Side-chain changes in a minibinder against an HxlR family regulator

The target was a bacterial DNA-binding transcriptional regulator of the HxlR family.

Target sequence: MVQGRWKLAILFRLFADPARRSSQFLRDIPGLSQKMLTQQLRELEADSLVERIDFGEKPPKVEYRLSPEGRKLMPLLVEARRFSEGHP

Starting minibinder: SHREAVYKYVEVLREEGDRVTVRLGDEIFTLSRGKHRHFVEKFVRYARSLGGSPKARRALKAFFRLLLIELQ

The two are predicted to dock like this:
Amino acid sequence: MVQGRWKLAILFRLFADPARRSSQFLRDIPGLSQKMLTQQLRELEADSLVERIDFGEKPPKVEYRLSPEGRKLMPLLVEARRFSEGHP
Amino acid sequence: SHREAVYKYVEVLREEGDRVTVRLGDEIFTLSRGKHRHFVEKFVRYARSLGGSPKARRALKAFFRLLLIELQ
């Protein structure tokens, strides 16, 4: 379950706050390294659950958000989280 | 072929008491029928609403894995 834990944390953060820069994940998810975050975001993007938005600015501005597919699916994951909290 | 149907939905391979063995794409999962049934049934409804594009199929496969992890 190790790899899925980081992805779950990232997805829940994006559901709560729709657009985030990578530094916000590092601040909000204890124990997550920059290297691991970069890998997890790349995998989530390849899975079409997250989108990377490059604003093309100088200095660079890059944000992440749930894809349309990811956003539609999150209510079920939220329900699963609530179930798990009630049935440890 | 029947593998093409699997790309849209979770395919039930075997049921033995409370345990259900399913396939999603090229991965096989074992579920607790009593614990997971509600969520798998809802997942199938969400999957139908997303359509069958390659992007939707990738998202559904990755999401199902995460759903099962969350339910553990």

All structures and effects on binding were computed rather than measured.

R14K, L24H, G34A and E41S, applied to the starting binder, yielded a binder predicted to be tighter. The first two lay in strands and the others in helix 2, and none touched the target steadily before or after. Elsewhere, binder E70 lost its packing against target L8. The contacts did not explain the gain. This variant became the template, the best design so far and the basis for further changes.

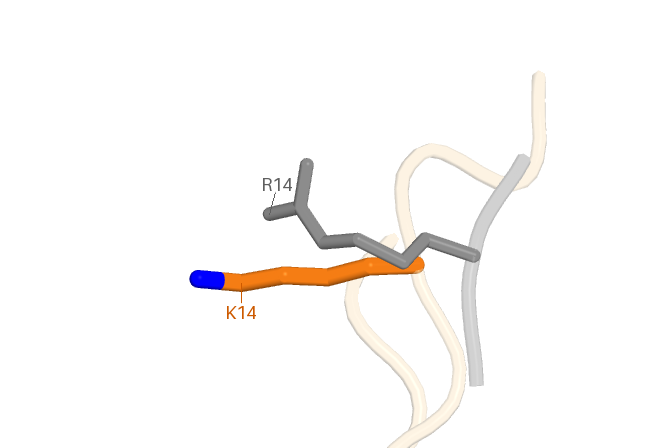
R14K, with the old side chain in gray overlaid on the new in orange; target residues, otherwise blue, were too distant to draw. Only one of the repeated predictions is pictured each time, with dashes for its possible hydrogen bonds; the description keeps to bonds found in a majority of the models.

Given K42F, R58Q, L67R and E70V, predicted binding dropped sharply, and the template was kept. The variant could not be placed reliably on the target. In the template, K42 had formed a salt bridge with target E79, R58 had hydrogen-bonded to target A46 and S48, and E70 had paired with target R5 and R81. Removing these charges, or adding one where L67 had met target L76, could have been responsible.

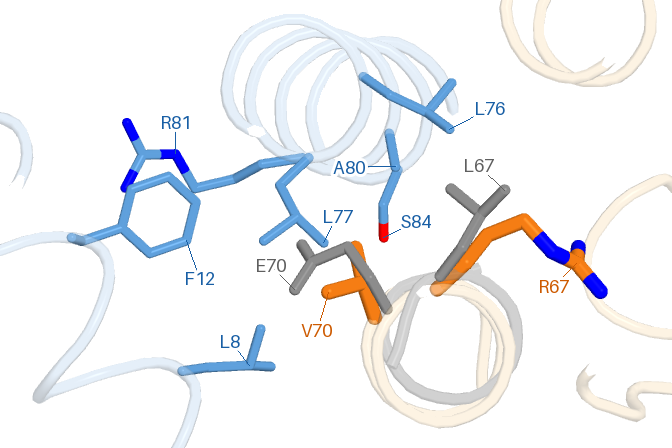
E70V and L67R, with target L8, L76, L77, A80 and R81.

The variant with K35H, Y46W, L50Y and F63L was expected to be far less able to bind and was discarded. H35 still met target F83, but W46 in helix 2 and L63 in helix 3 both lost target L76. In the intervening loop, Y50 kept target K72 but lost E69 and L73. Poorer coverage of the target's leucines was a plausible cause.

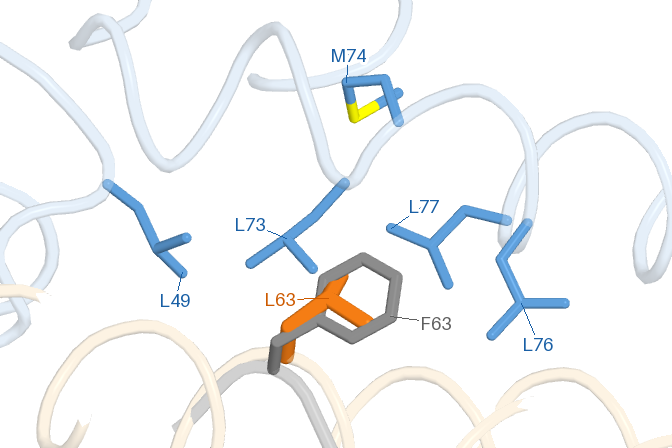
F63L, with target L49, L73, M74, L76 and L77.

Set against the template, H38L, K42L and F43A, all in helix 2, were predicted to improve binding and were carried forward. H38 and K42 had made polar contacts with target E79. Now L38 lay against target F83 and L42 spanned target L76, E79 and A80, while binder R45 took over the salt bridge. A43 gave up target L76, and binder F39 also lost contacts. The leucines probably suited this largely nonpolar helix face, although no change was tested alone.

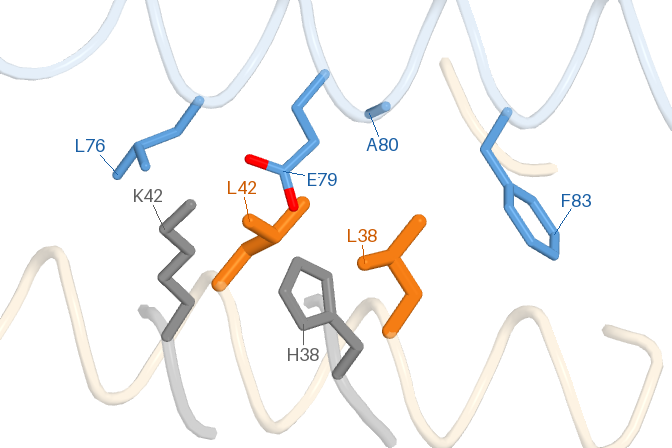
K42L and H38L, with target L76, E79, A80 and F83.

L42F, K55L, R65K and E70D yielded a much looser binder in the model and were not kept. F42 and L55 retained their predecessors' partners, and K65 avoided the like charge that R65 had faced in target K7. In helix 3, D70 paired with target R5 and R81 but lost the packing on target A80 and the backbone hydrogen bond to S84. The shorter acid may have preserved the charge at the expense of fit.

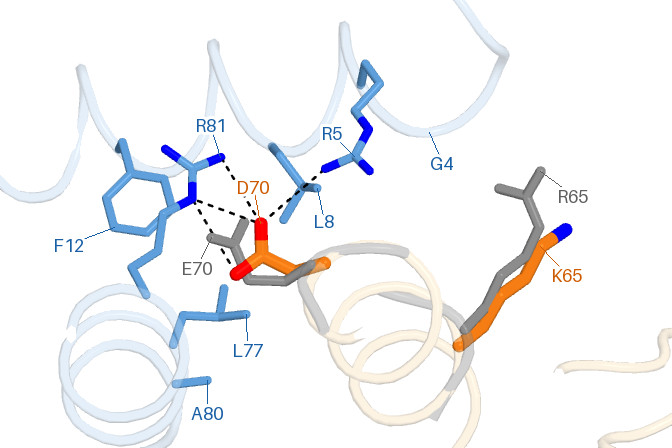
E70D and R65K, with target G4, R5, L8, A80 and R81.

With L38A, L50I, R65Y and L71M, computed binding stayed about level, so the template stood. A38 still touched target F83, and M71 reached that ring as well as target A80. Y65 exchanged the like charge of target K7 for packing against G4, while I50 lost target E69 and only grazed K72. Small gains and losses may have cancelled.

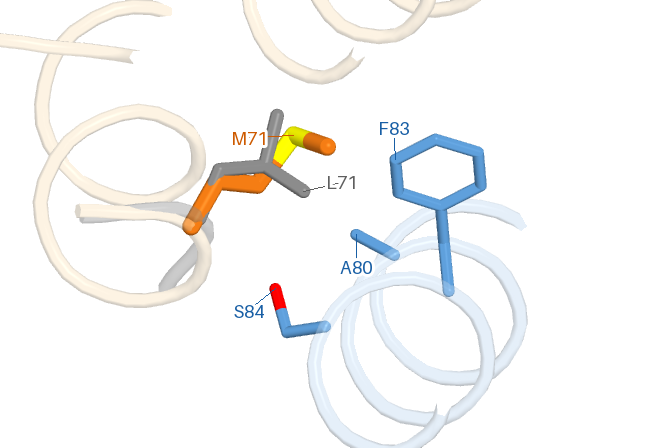
L71M, with target A80, F83 and S84.

The R45K, A59K and L66H variant was predicted to be far less able to bind and was set aside. Though still positive, K45 lost the salt bridge to target E79. In helix 3, K59 lost the backbone hydrogen bond that alanine had made with target D47, and H66 kept target K7 but lost L8. A long side chain at 59 may have prevented the close approach that such a bond requires.

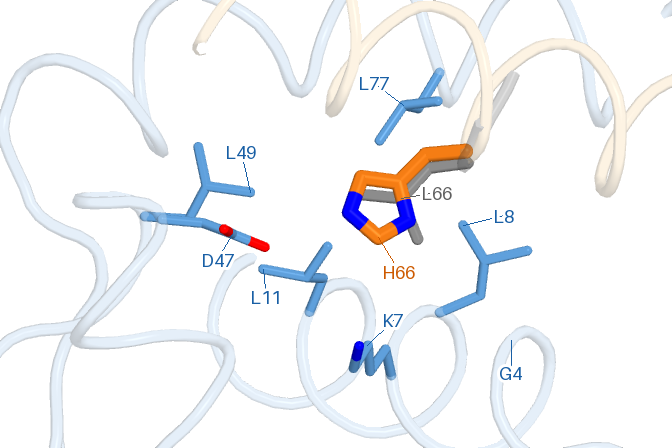
L66H, with target G4, K7, L8 and L11.

Compared with the template, L38N, L42N, A62R and F63A gave equivalent predicted binding and were not adopted. N38 still met target F83, but N42 held only target L76, and A63 only target L73. R62 added a salt bridge to target D47, despite lying near target K7, and binder L67 settled against target L76 and L77. These additions may have offset the missing phenylalanine ring.

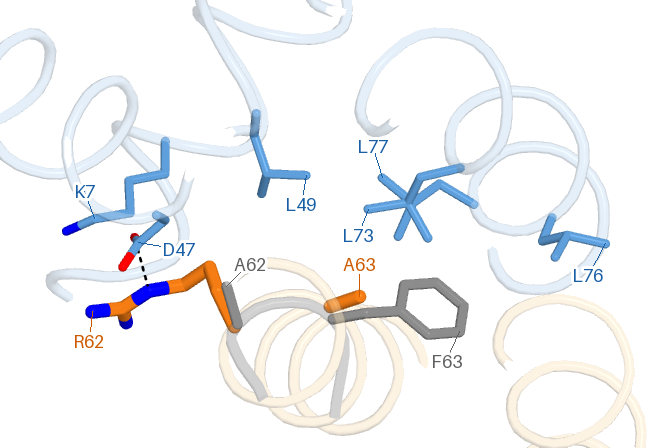
A62R and F63A, with target K7, D47, L49, L73, L76 and L77.

L38N, L42K, K55L and A59G yielded a binder modelled as much looser, leaving the template in place. K42 paired with target E79 while binder R45 lost that bridge, and binder N38 and A34 both lost target F83. L55 stayed on target S48, and G59 kept the bond to target D47 but no longer touched E69. Since N38 had been tolerated in the preceding variant, the other changes or their combination seemed likelier causes.

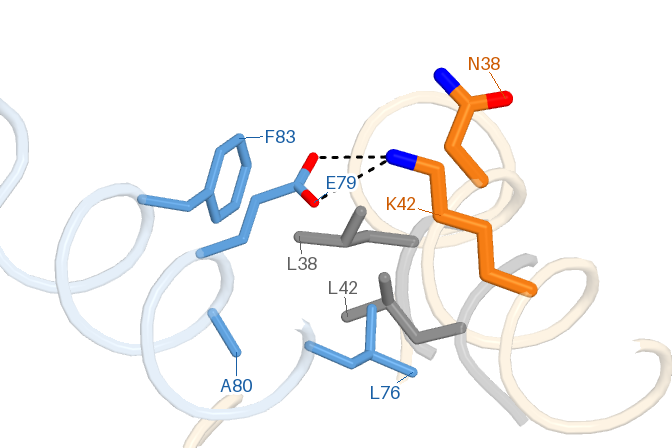
L42K and L38N, with target L76, E79, A80 and F83.

Given R45P, Y46W, L67V and E70R, predicted binding fell steeply, and the variant was dropped. Proline removed the salt bridge to target E79 and may have distorted helix 2. W46 lacked tyrosine's hydrogen bond to the target E69 backbone, while V67 rested against target L77. R70 kept its packing but put a positive charge beside target R81, where glutamate had formed a salt bridge.

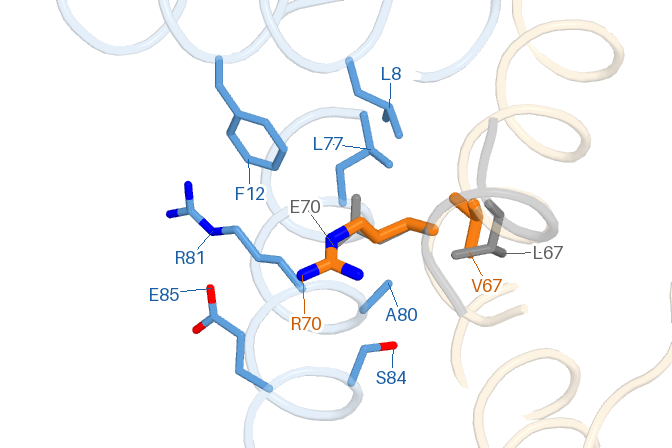
E70R and L67V, with target L8, L77, A80, R81 and S84.

L42M, F63W, R65N and L71M were expected to leave the binder much less able to bind and were not retained. Both methionines kept the leucines' partners, and N65 no longer lay near target K7. W63 held target L73 and L76 but lost L77, which binder L67 picked up. The bulkier ring may have fitted poorly, but these modest contact differences hardly explained so large a loss.

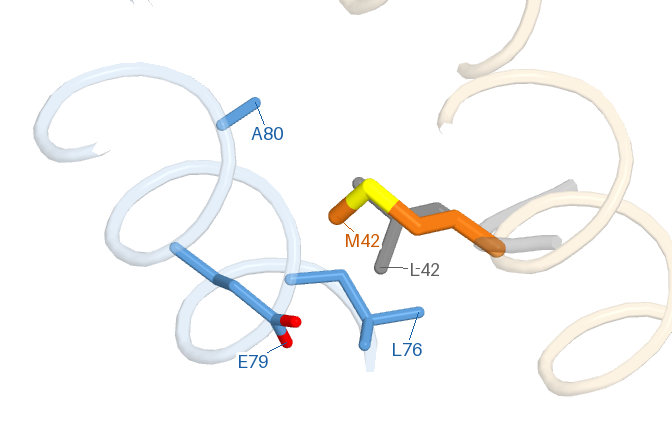
L42M, with target L76, E79 and A80.

Relative to the template, R45L, F63Y, E70A and L71G were computed to be far worse for binding and were rejected. No dependable model of the complex emerged. The changes removed the charged partners of target E79 and R81, deleted the leucine that had touched target A80, and added a hydroxyl to a ring that had sat among target leucines. Any of these could have contributed.

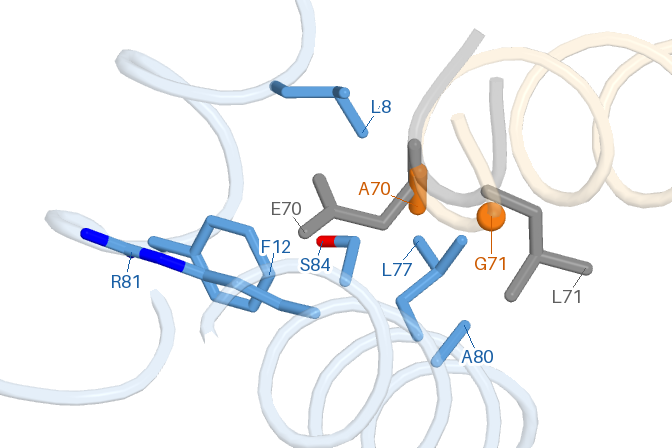
E70A and L71G, with target L8, L77, A80, R81 and S84.

Y46N, S49G and A62Y yielded a far looser predicted binder, and the template was unchanged. Y46 had covered target K72, L73 and L76, whereas N46 only brushed the two leucines. G49 lost the backbone hydrogen bond to target K72, and Y62 met target M1 instead of D47. The binder shifted on the target, perhaps because it had lost an aromatic anchor in helix 2.

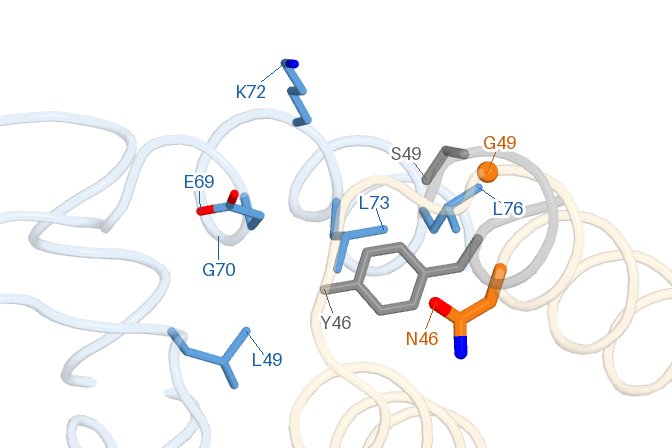
Y46N and S49G, with target E69, K72, L73 and L76.

With I28T, Y46F and I69D, modelled binding held roughly level, and the template was retained. Position 28, in a strand, made no steady target contact either way. F46 lost the hydrogen bond to target E69 but still covered K72, L73 and L76, suggesting that the ring mattered more than its hydroxyl. Binder D69 kept target G4 and lost R5 and L8, while binder L66 gained target L11.

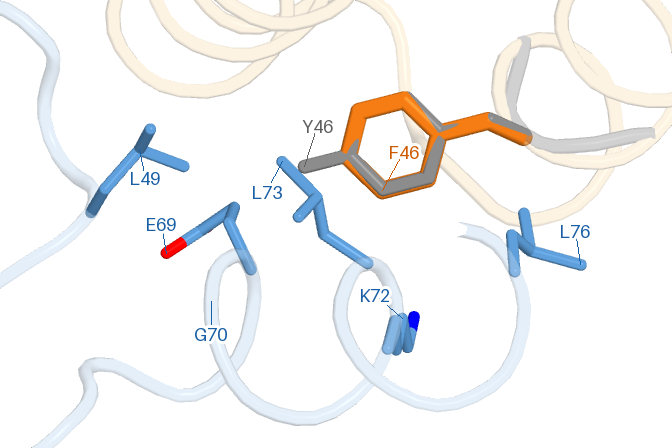
Y46F, with target E69, K72, L73 and L76.

The variant carrying K35L, L38W, L50Q and R65A was predicted to be much less able to bind and was abandoned. W38 spread over target E79, A80 and F83, while binder L42 lost target L76 and E79, as though the large ring had crowded its neighbor. L35 could not make lysine's hydrogen bond to the target H87 backbone. Q50 only skimmed the target, and A65 made no lasting contact.

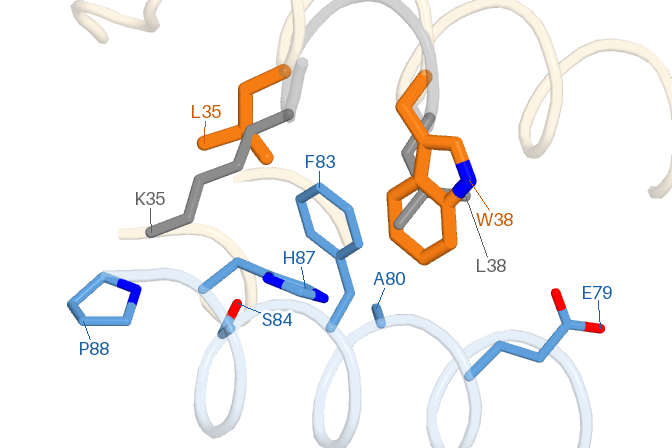
L38W and K35L, with target E79, A80, F83 and H87.

Against the template, L38A, L42E, E70L and L71D gave far worse predicted binding and were not taken up. A38 lost target F83, and D71 lost target A80. L70 kept its packing but could not pair with target R81. E42 touched only target L76, and binder R45 lost its bridge to target E79, possibly because the new acid disturbed that pairing.

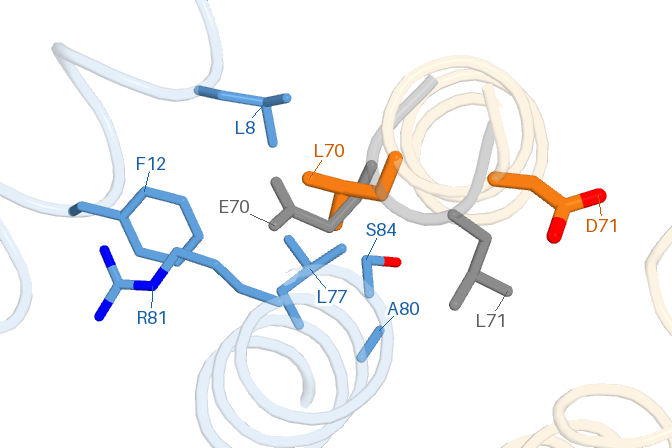
E70L and L71D, with target L8, L77, A80, R81 and S84.

The best design was therefore the fourth variant, carrying R14K, L24H, G34A, H38L, E41S, K42L and F43A. It was predicted to bind far better than the starting design, and its interface was modelled with confidence.

Final sequence: SHREAVYKYVEVLKEEGDRVTVRHGDEIFTLSRAKHRLFVSLAVRYARSLGGSPKARRALKAFFRLLLIELQ

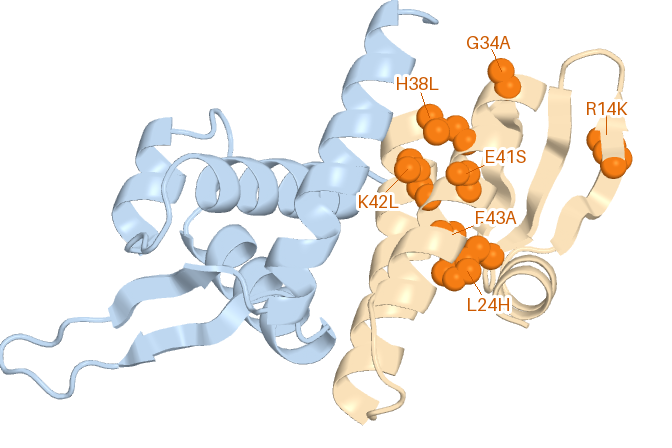
The final complex, with the target in pale blue, the binder in pale orange and the side chains changed from the start as orange spheres.

The predictions favored nonpolar cover for the target helix running from E69 to S84. Binder helix 2 supplied leucines at 38 and 42 and tyrosine or phenylalanine at 46. Helix 3 added F63 and L71, with L66 against target L8. Polar contacts framed this surface: binder E70 with target R81, binder R45 with target E79, binder K35 with target H87, and binder R58 and the small A59 with target A46 to S48.

Every variant that replaced binder E70, R45 or A59 fared far worse in prediction, as did those with tryptophan at 38, 46 or 63, asparagine at 46, or a charge in place of L42. These changes always came with others, so they marked combinations to avoid rather than proven single causes. The predictions left more freedom at binder positions 65 and 69, and even tolerated alanine at 63 in a variant that gained contacts nearby.